Minibinder variants against shikimate kinase

The target is shikimate kinase from Clostridia: MKNIILCGFMGCGKTTVGENLKKKSGMNLIDTDAYIEETEGMTISKIFEKYGESYFRDLEYKACKELSKKSGIIISTGGGALTFQRNVDVLKENGTIVLIDVPLEVLKERLKNDTTRPLLQRPDKDKAMKELYEKRMPLYKNASDVVINGDNSPLKVASDILNAVK

The starting minibinder is: QLTSQEVVATMEAMEEYSFDKPGTPQAEEGIRVLKSFAKNALKNPELSPDARKKAKEYLKIAKELEQ

The two are predicted to dock like this:
Amino acid sequence: MKNIILCGFMGCGKTTVGENLKKKSGMNLIDTDAYIEETEGMTISKIFEKYGESYFRDLEYKACKELSKKSGIIISTGGGALTFQRNVDVLKENGTIVLIDVPLEVLKERLKNDTTRPLLQRPDKDKAMKELYEKRMPLYKNASDVVINGDNSPLKVASDILNAVK
Amino acid sequence: QLTSQEVVATMEAMEEYSFDKPGTPQAEEGIRVLKSFAKNALKNPELSPDARKKAKEYLKIAKELEQ
């Protein structure tokens, strides 16, 4: 059974959709960032501090390779992971990449009170978010096998994903 | 010492990073790391003007989040 790989911009609901997919399918859910932290024995913050972004992306590629050898799992990818073609290629070998597609204005509303991301603390956060969205969404669409409308409840989105990947 | 390019790439990755709940050890670590990284980047006299501006902005944000 092929893996289900979740892709989407911040605020698209990957975590909640992933949990609903797990409940509906019985498939295990693995988050690539959590997997990296567990296997490295340190937080992503510490990895950035000690080794920088390039080193983290190499660990991310290693995680994608290891997880792609599993079957019948749900893989929730970290932010930016599927903008790197090497990760896309290896995950597609045994998985279906599903983009949870949410319009920017819907994401802005969902995230209007978010205090957990430095990007959203900037005075120009709307511009910064738009620039990142416009940079990443074409790459995500190009990477994906299936595009699902994410402007729905997480339960509806999870059902739509399961119907599409059959 | 990280290059200017590595500093920019790392700050761009960090800006999307989601801290855990405020007041948790993970959130405090993330804020400390952002602050430390921005301060260290500003010590590099060859840092590009845009990267320097970003580092100053994130240093300010990290200090505000510590409160």

All structures and binding outcomes here are computed predictions, not measurements.

1. Problem: How does the binder substitution A9E, in helix 1, compare with the starting design? Solution: It scores below the start and is dropped. Binder Ala9 rests against target Glu53, whereas the mutant cannot be placed reliably on the target. A longer, negative side chain next to a target glutamate probably brings both crowding and repulsion.

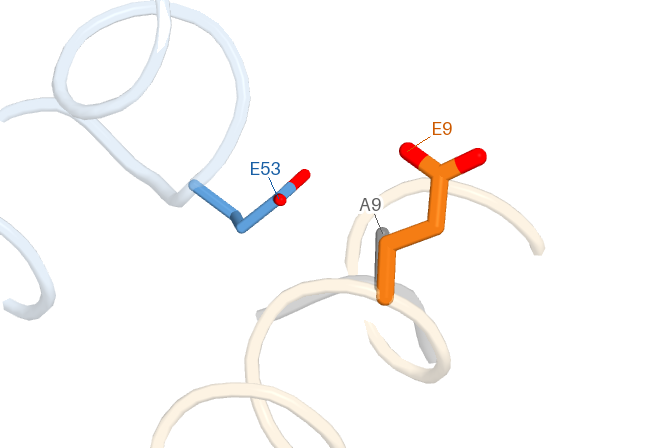
A9E beside target Glu53, with the old side chain gray, the new one orange and the target residue blue. Here and below, any dashes link polar atoms that lie close in one sampled model; the text goes by what most predictions agree on, which may be fewer bonds.

2. Problem: What does M14V do in helix 1? Solution: This mutant scores below the start, which remains the best design so far. Binder Met14 lies against target Phe48, and with valine the binding arrangement becomes uncertain. Valine is also hydrophobic, but it may be too short to reach the ring, and its branched shape suits helices less well.

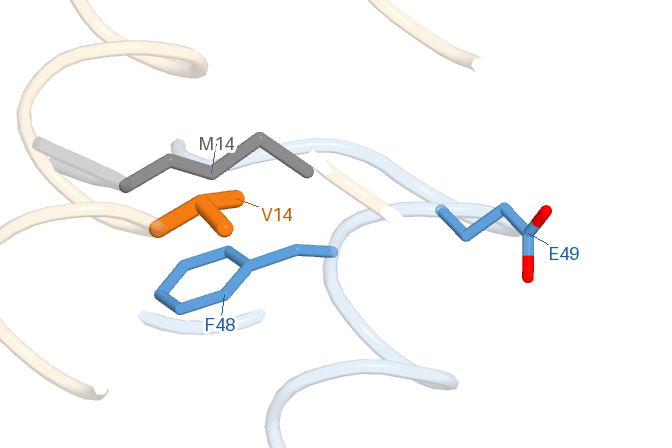
M14V with target Phe48 and Glu49.

3. Problem: Does the charge reversal K39E in helix 2 matter? Solution: It scores about level with the start, so the binder keeps Lys39. Neither side chain makes a lasting contact with the target, which may explain the indifference to charge.

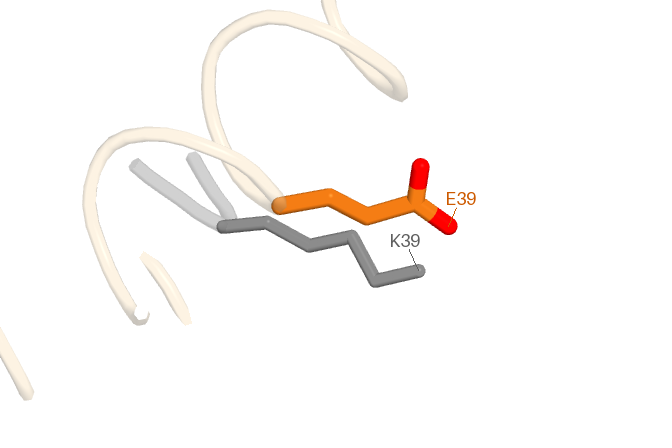
K39E, with no target residue near enough to draw.

4. Problem: How do Y17N in helix 1 and L34N in helix 2 fare together? Solution: The pair scores below the start and is set aside. Binder Tyr17 meets target Ile44, and binder Leu34 meets target Pro118, but the mutant has no dependable placement. Small, polar asparagines probably cover these nonpolar partners poorly, though either substitution could be responsible.

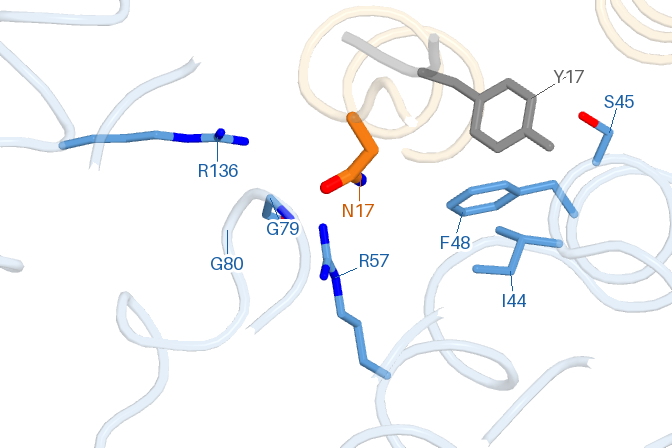
Y17N among target residues including Ile44, Ser45 and Phe48.

5. Problem: What follows from combining L2F, in the N-terminal loop, with I61L in helix 3? Solution: The mutant scores far above the start and becomes the best design so far. Binder Leu2 has no steady partner, whereas Phe2 settles against target Tyr51 and Gly52. Glycine leaves the backbone exposed, offering a surface suited to a flat ring. Binder Leu61 only grazes target Arg122, which Ile61 contacts more fully. The new aromatic contact is the likelier cause, but the substitutions are not separated, and both carry forward.

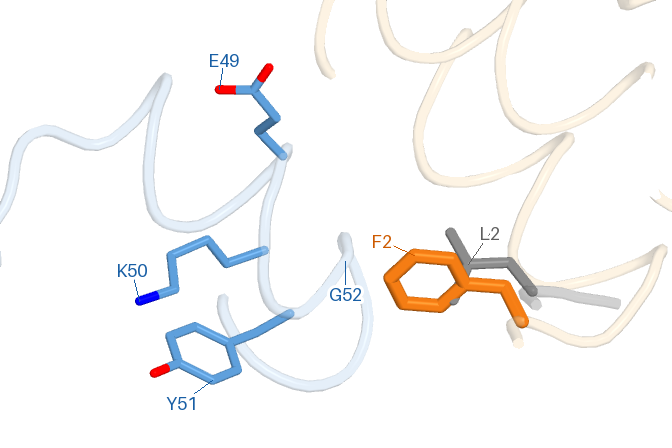
L2F with target Glu49, Lys50, Tyr51 and Gly52.

6. Problem: How does T10F, in helix 1, compare with the best design so far? Solution: It scores far below and is discarded. Binder Thr10 fits against target Phe48 and Gly52 and hydrogen-bonds to the backbone of target Glu53. The mutant yields no trustworthy complex. Phenylalanine lacks the hydroxyl for such a bond and is probably too large for the space.

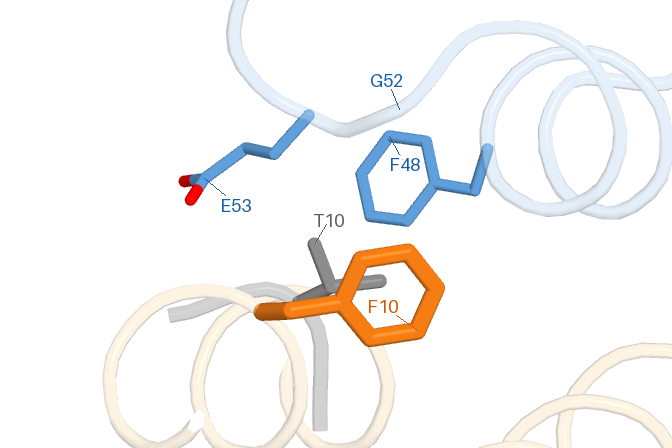
T10F with target Phe48, Gly52 and Glu53.

7. Problem: What is the effect of V33A in helix 2? Solution: The mutant scores above the best design so far and replaces it. Binder Ala33 retains valine's contacts with target Ser45 and Glu49, while binder Arg32 gains a salt bridge to that glutamate. In this setting, a smaller residue that favors helices may let its neighbor approach more easily.

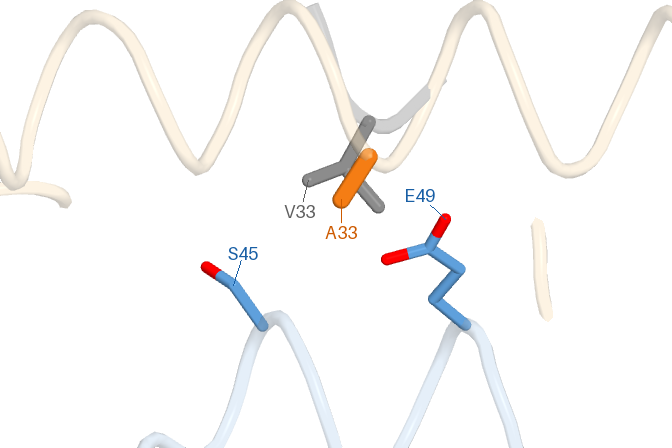
V33A with target Ser45 and Glu49.

8. Problem: Where does a mutant with E6D and Y17H, both in helix 1, stand? Solution: It scores about even with the best design so far, and neither substitution is kept. Binder Asp6 loses Glu6's contact with target Ser54, including a hydrogen bond to its backbone. Binder His17, like tyrosine, offers a ring to target Ile44 and Phe48. As the binder shifts, its Glu15 leaves target Pro118 and Leu119 and its Phe19 reaches target Met10 and Leu120, so gains may offset losses.

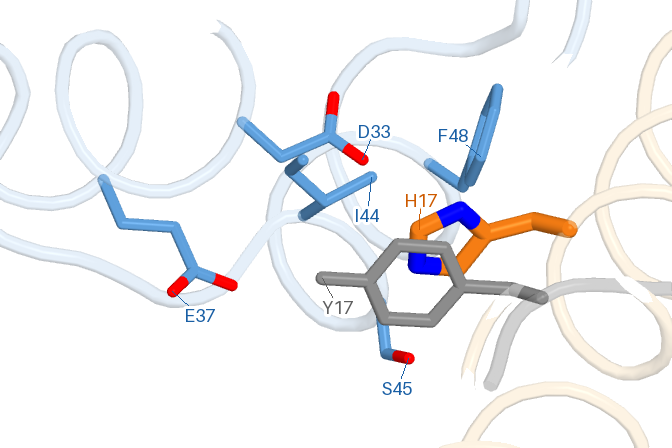
Y17H among target residues including Ile44 and Phe48.

9. Problem: What happens with E6G in helix 1 and R32P in helix 2? Solution: Together they score below the best design so far and are dropped. Binder position 6 loses target Ser54, position 32 loses its salt bridge to target Glu49, and the binder moves. Glycine and proline also tend to destabilize helices. Since mutant 8 gives up the Ser54 contact at no net cost, helix disruption or the lost bridge seems the likelier reason.

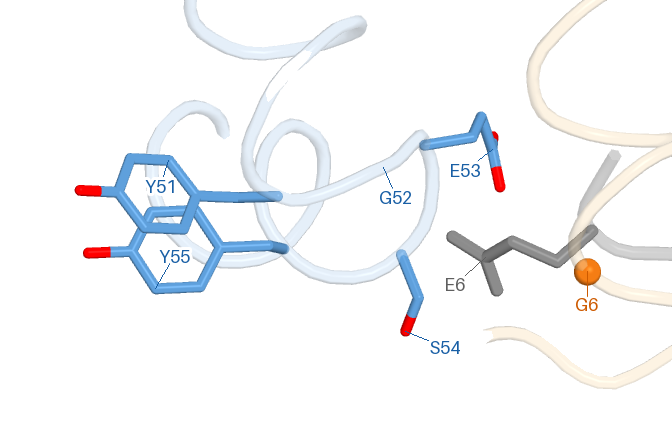
E6G beside the target stretch from Tyr51 to Tyr55.

10. Problem: How does the design respond to F37H in helix 2? Solution: The mutant scores far below the best design so far, so binder Phe37 stays. Its ring leans on target Glu49, which histidine scarcely reaches. The binder also shifts, breaking the backbone hydrogen bond between its Glu15 and target Leu119. The larger, nonpolar ring may both cover the glutamate's carbon chain and support the binder's fold.

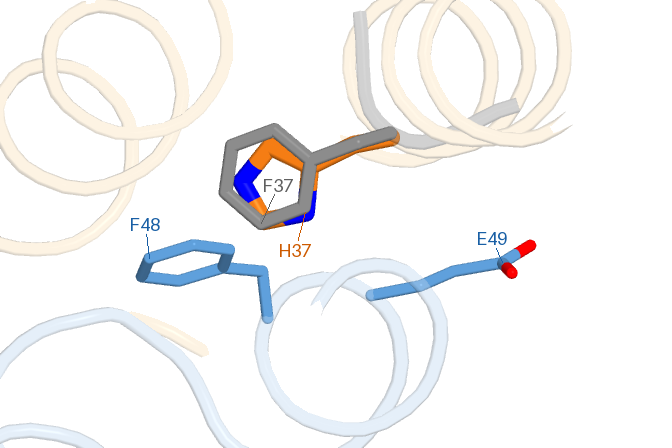
F37H with target Phe48 and Glu49.

11. Problem: What comes of pairing E15Y and S18I in helix 1? Solution: This mutant scores far above the best design so far and takes its place. Binder Tyr15 still touches target Leu119, but without Glu15's backbone hydrogen bond or its salt bridge to target Arg122. Binder Ile18 gives up serine's hydrogen bond to target Thr116 and only brushes Leu119. The binder repositions, its Met14 reaching target Glu49, its Phe19 meeting target Met10, and its Glu16 forming a salt bridge with target Lys135. The benefit may come from this new seating, and neither substitution can be credited alone.

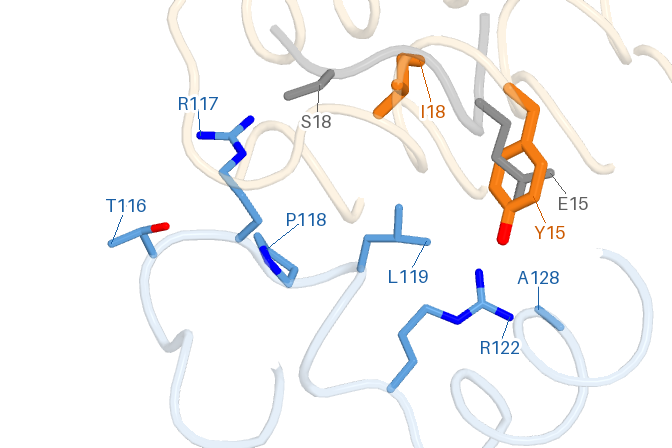
E15Y and S18I with target residues including Thr116, Leu119 and Arg122.

12. Problem: Do A13S in helix 1 and E64D in helix 3 change the standing? Solution: The mutant scores on a par with the best design so far and is not adopted. Binder Ser13 stays against target Phe48 and adds hydrogen bonds to target Glu53 and Arg57, while binder Asp64 pairs with target Arg122. However, binder Tyr15 and Phe19 lose target Leu119, and binder Tyr17 loses Phe48. The polar gains may simply balance the nonpolar losses.

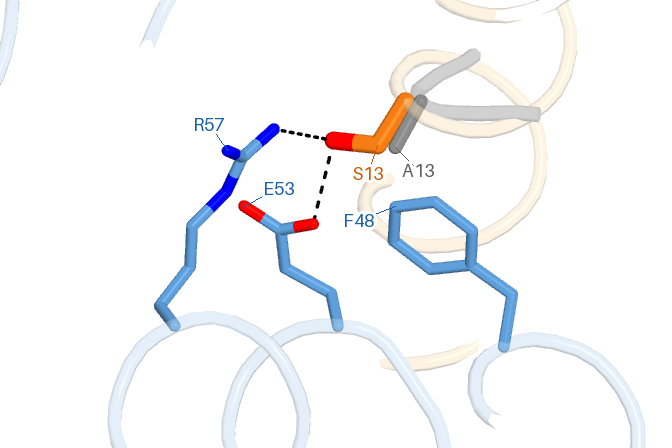
A13S with target Phe48, Glu53 and Arg57.

13. Problem: What does F2E do in the N-terminal loop? Solution: It scores below the best design so far and is rejected. Binder Phe2 covers target Tyr51 and Gly52, but glutamate finds no stable partner. This single substitution supports the inference that the ring contributes to predicted binding.

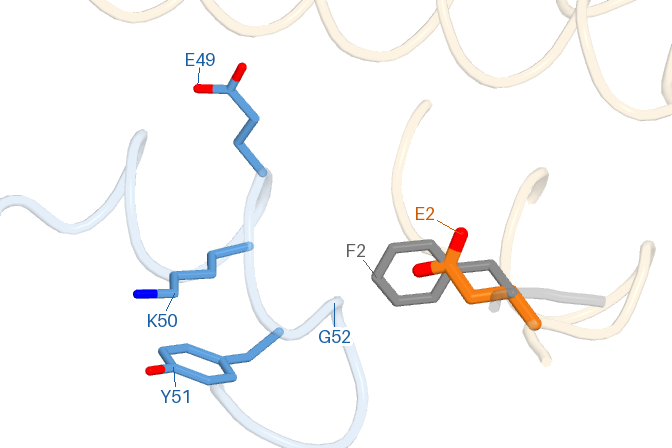
F2E beside the target stretch from Glu49 to Gly52.

14. Problem: How do T10H in helix 1 and Q26T in helix 2 fare? Solution: They score far below the best design so far, and neither carries forward. The mutant's position on the target is unresolved. Binder Gln26 only skims target Ser45, whereas binder Thr10 sits closely against target Phe48 and Gly52. Together with T10F, this suggests that position 10 has no room for a ring, although Q26T may contribute.

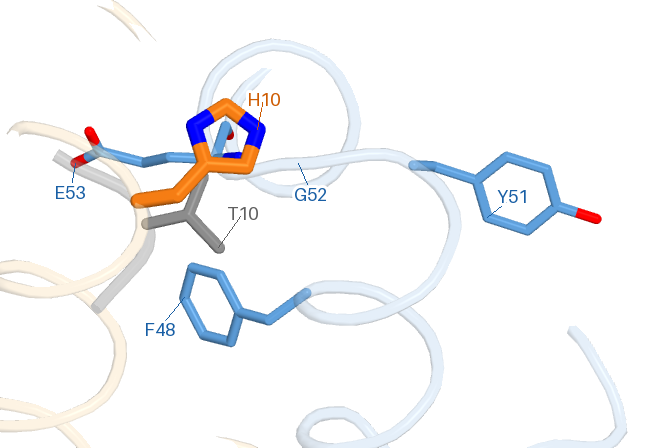
T10H with target Phe48, Tyr51, Gly52 and Glu53.

15. Problem: What results from D20E in helix 1 with G30A in helix 2? Solution: The mutant scores roughly the same as the best design so far, which stands. Binder Glu20 preserves the salt bridge to target Arg136 and also touches target Gly79. Binder Ala30 keeps the hydrogen bond from its backbone to target Ser45. Although binder Lys21 loses its bridge to target Asp33, both substituted positions appear to do their previous jobs.

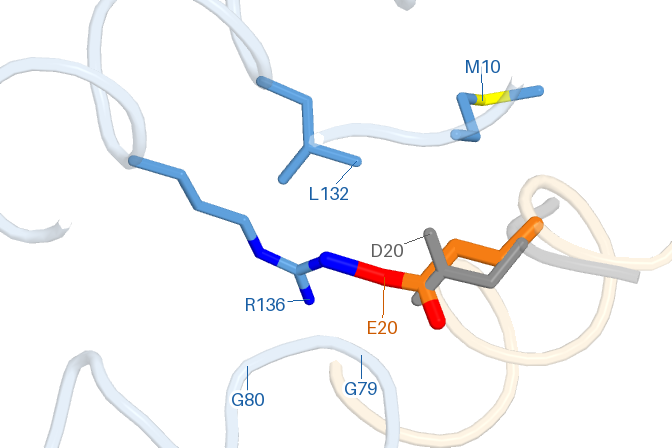
D20E with target residues including Gly79 and Arg136.

16. Problem: How does F2L in the loop combine with M14Y in helix 1? Solution: The pair scores far below the best design so far and is discarded. Binder Leu2 hardly reaches target Tyr51 and Gly52. Binder Tyr14 stays against target Phe48 and hydrogen-bonds to the backbone of target Ser45 and Glu49, but binder Gly30 and Ser36 lose their own bonds to those two residues. Tyrosine may displace helix 2, though its effect cannot be separated from the loss of binder Phe2.

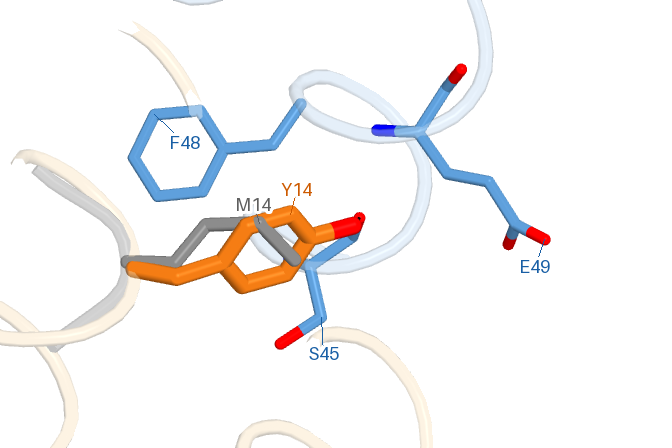
M14Y with target Ser45, Phe48 and Glu49.

17. Problem: What is the effect of E28L in helix 2? Solution: It scores about level with the best design so far and is not kept. Leucine loses the salt bridge from binder Glu28 to target Arg117. Another forms between binder Arg32 and target Glu49, so either this compensates or the first matters little.

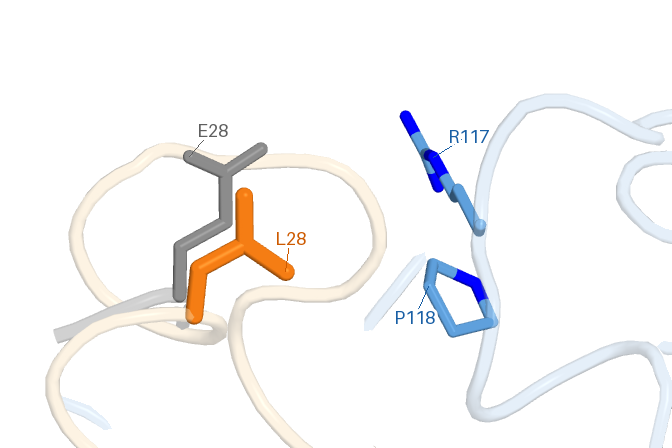
E28L with target Arg117 and Pro118.

18. Problem: What happens when A33V restores the starting residue in helix 2? Solution: The mutant scores about even with the best design so far, and binder Ala33 stays. Both side chains contact target Ser45 and Glu49, though with valine the hydrogen bonds from binder Gly30 and Ser36 disappear. The contacts do not explain the contrast with mutant 7; alanine's advantage may depend on the earlier seating.

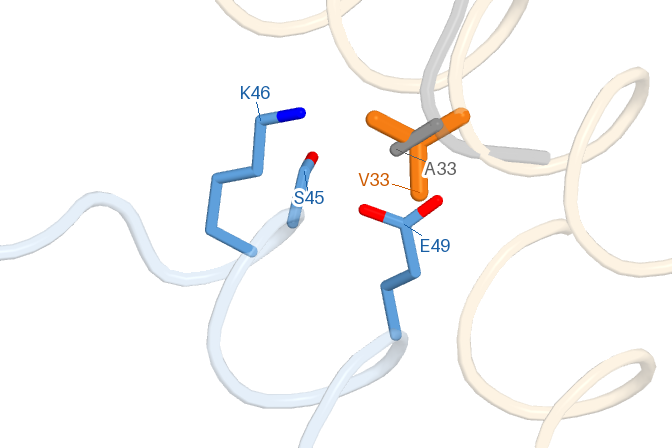
A33V with target Ser45, Lys46 and Glu49.

19. Problem: How does E28Q in helix 2 compare? Solution: It scores much the same as the best design so far and is not adopted. Neutral glutamine loses the bridge to target Arg117, and binder Tyr15, Leu61 and Leu65 each lose some contact too. Taken with E28L, this suggests that the bridge adds little to predicted binding.

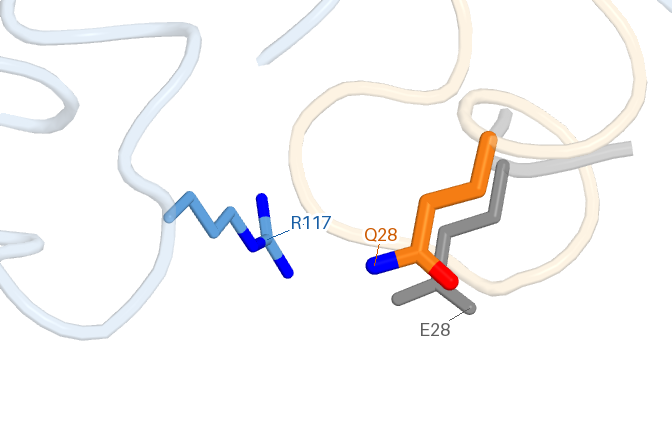
E28Q with target Arg117.

The best design overall is mutant 11, which carries L2F, E15Y, S18I, V33A and I61L. It scores far above the start and has a confidently predicted interface.

Its sequence is: QFTSQEVVATMEAMYEYIFDKPGTPQAEEGIRALKSFAKNALKNPELSPDARKKAKEYLKLAKELEQ

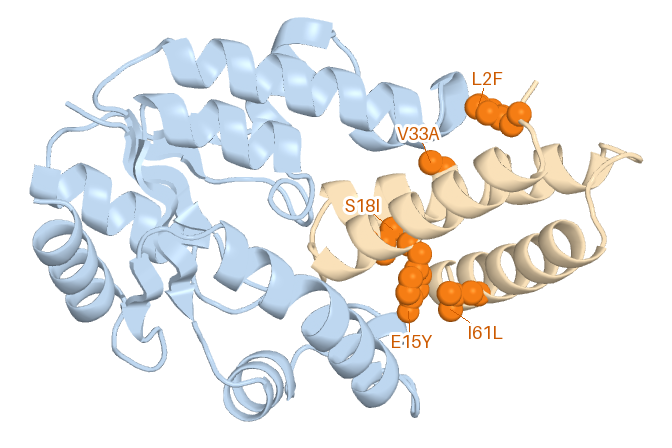
The final complex, with the target pale blue, the binder pale orange and side chains that differ from the start as orange spheres.

The predictions favor a binder that closely covers the target from Ile44 to Glu53. On the binder, that means phenylalanine at position 2 over target Tyr51 and Gly52, a small hydrogen-bonding threonine at 10, a flexible methionine at 14 against target Phe48, and phenylalanine at 37 against target Glu49. A ring at 17 also appears useful, while 33 accepts alanine or valine in the final setting.

On the other side of the interface, the favored design has Tyr15 and Ile18 together. Its Phe19 nestles among target Met10, Leu119, Ala128, Met129 and Leu132, and its acidic Glu16 and Asp20 face the basic patch of target Lys135 and Arg136. The roles of binder Glu16 and Phe19 rest on modelled contacts alone.

The predictions disfavor glutamate at binder positions 2 and 9, rings at 10, valine at 14 and histidine at 37. Paired substitutions also cast doubt on tyrosine at 14, asparagine at 17 and 34, and new glycines or prolines in the helices. Extra hydrogen bonds and salt bridges bring no assured gain, and a close fit of nonpolar surfaces appears to matter more.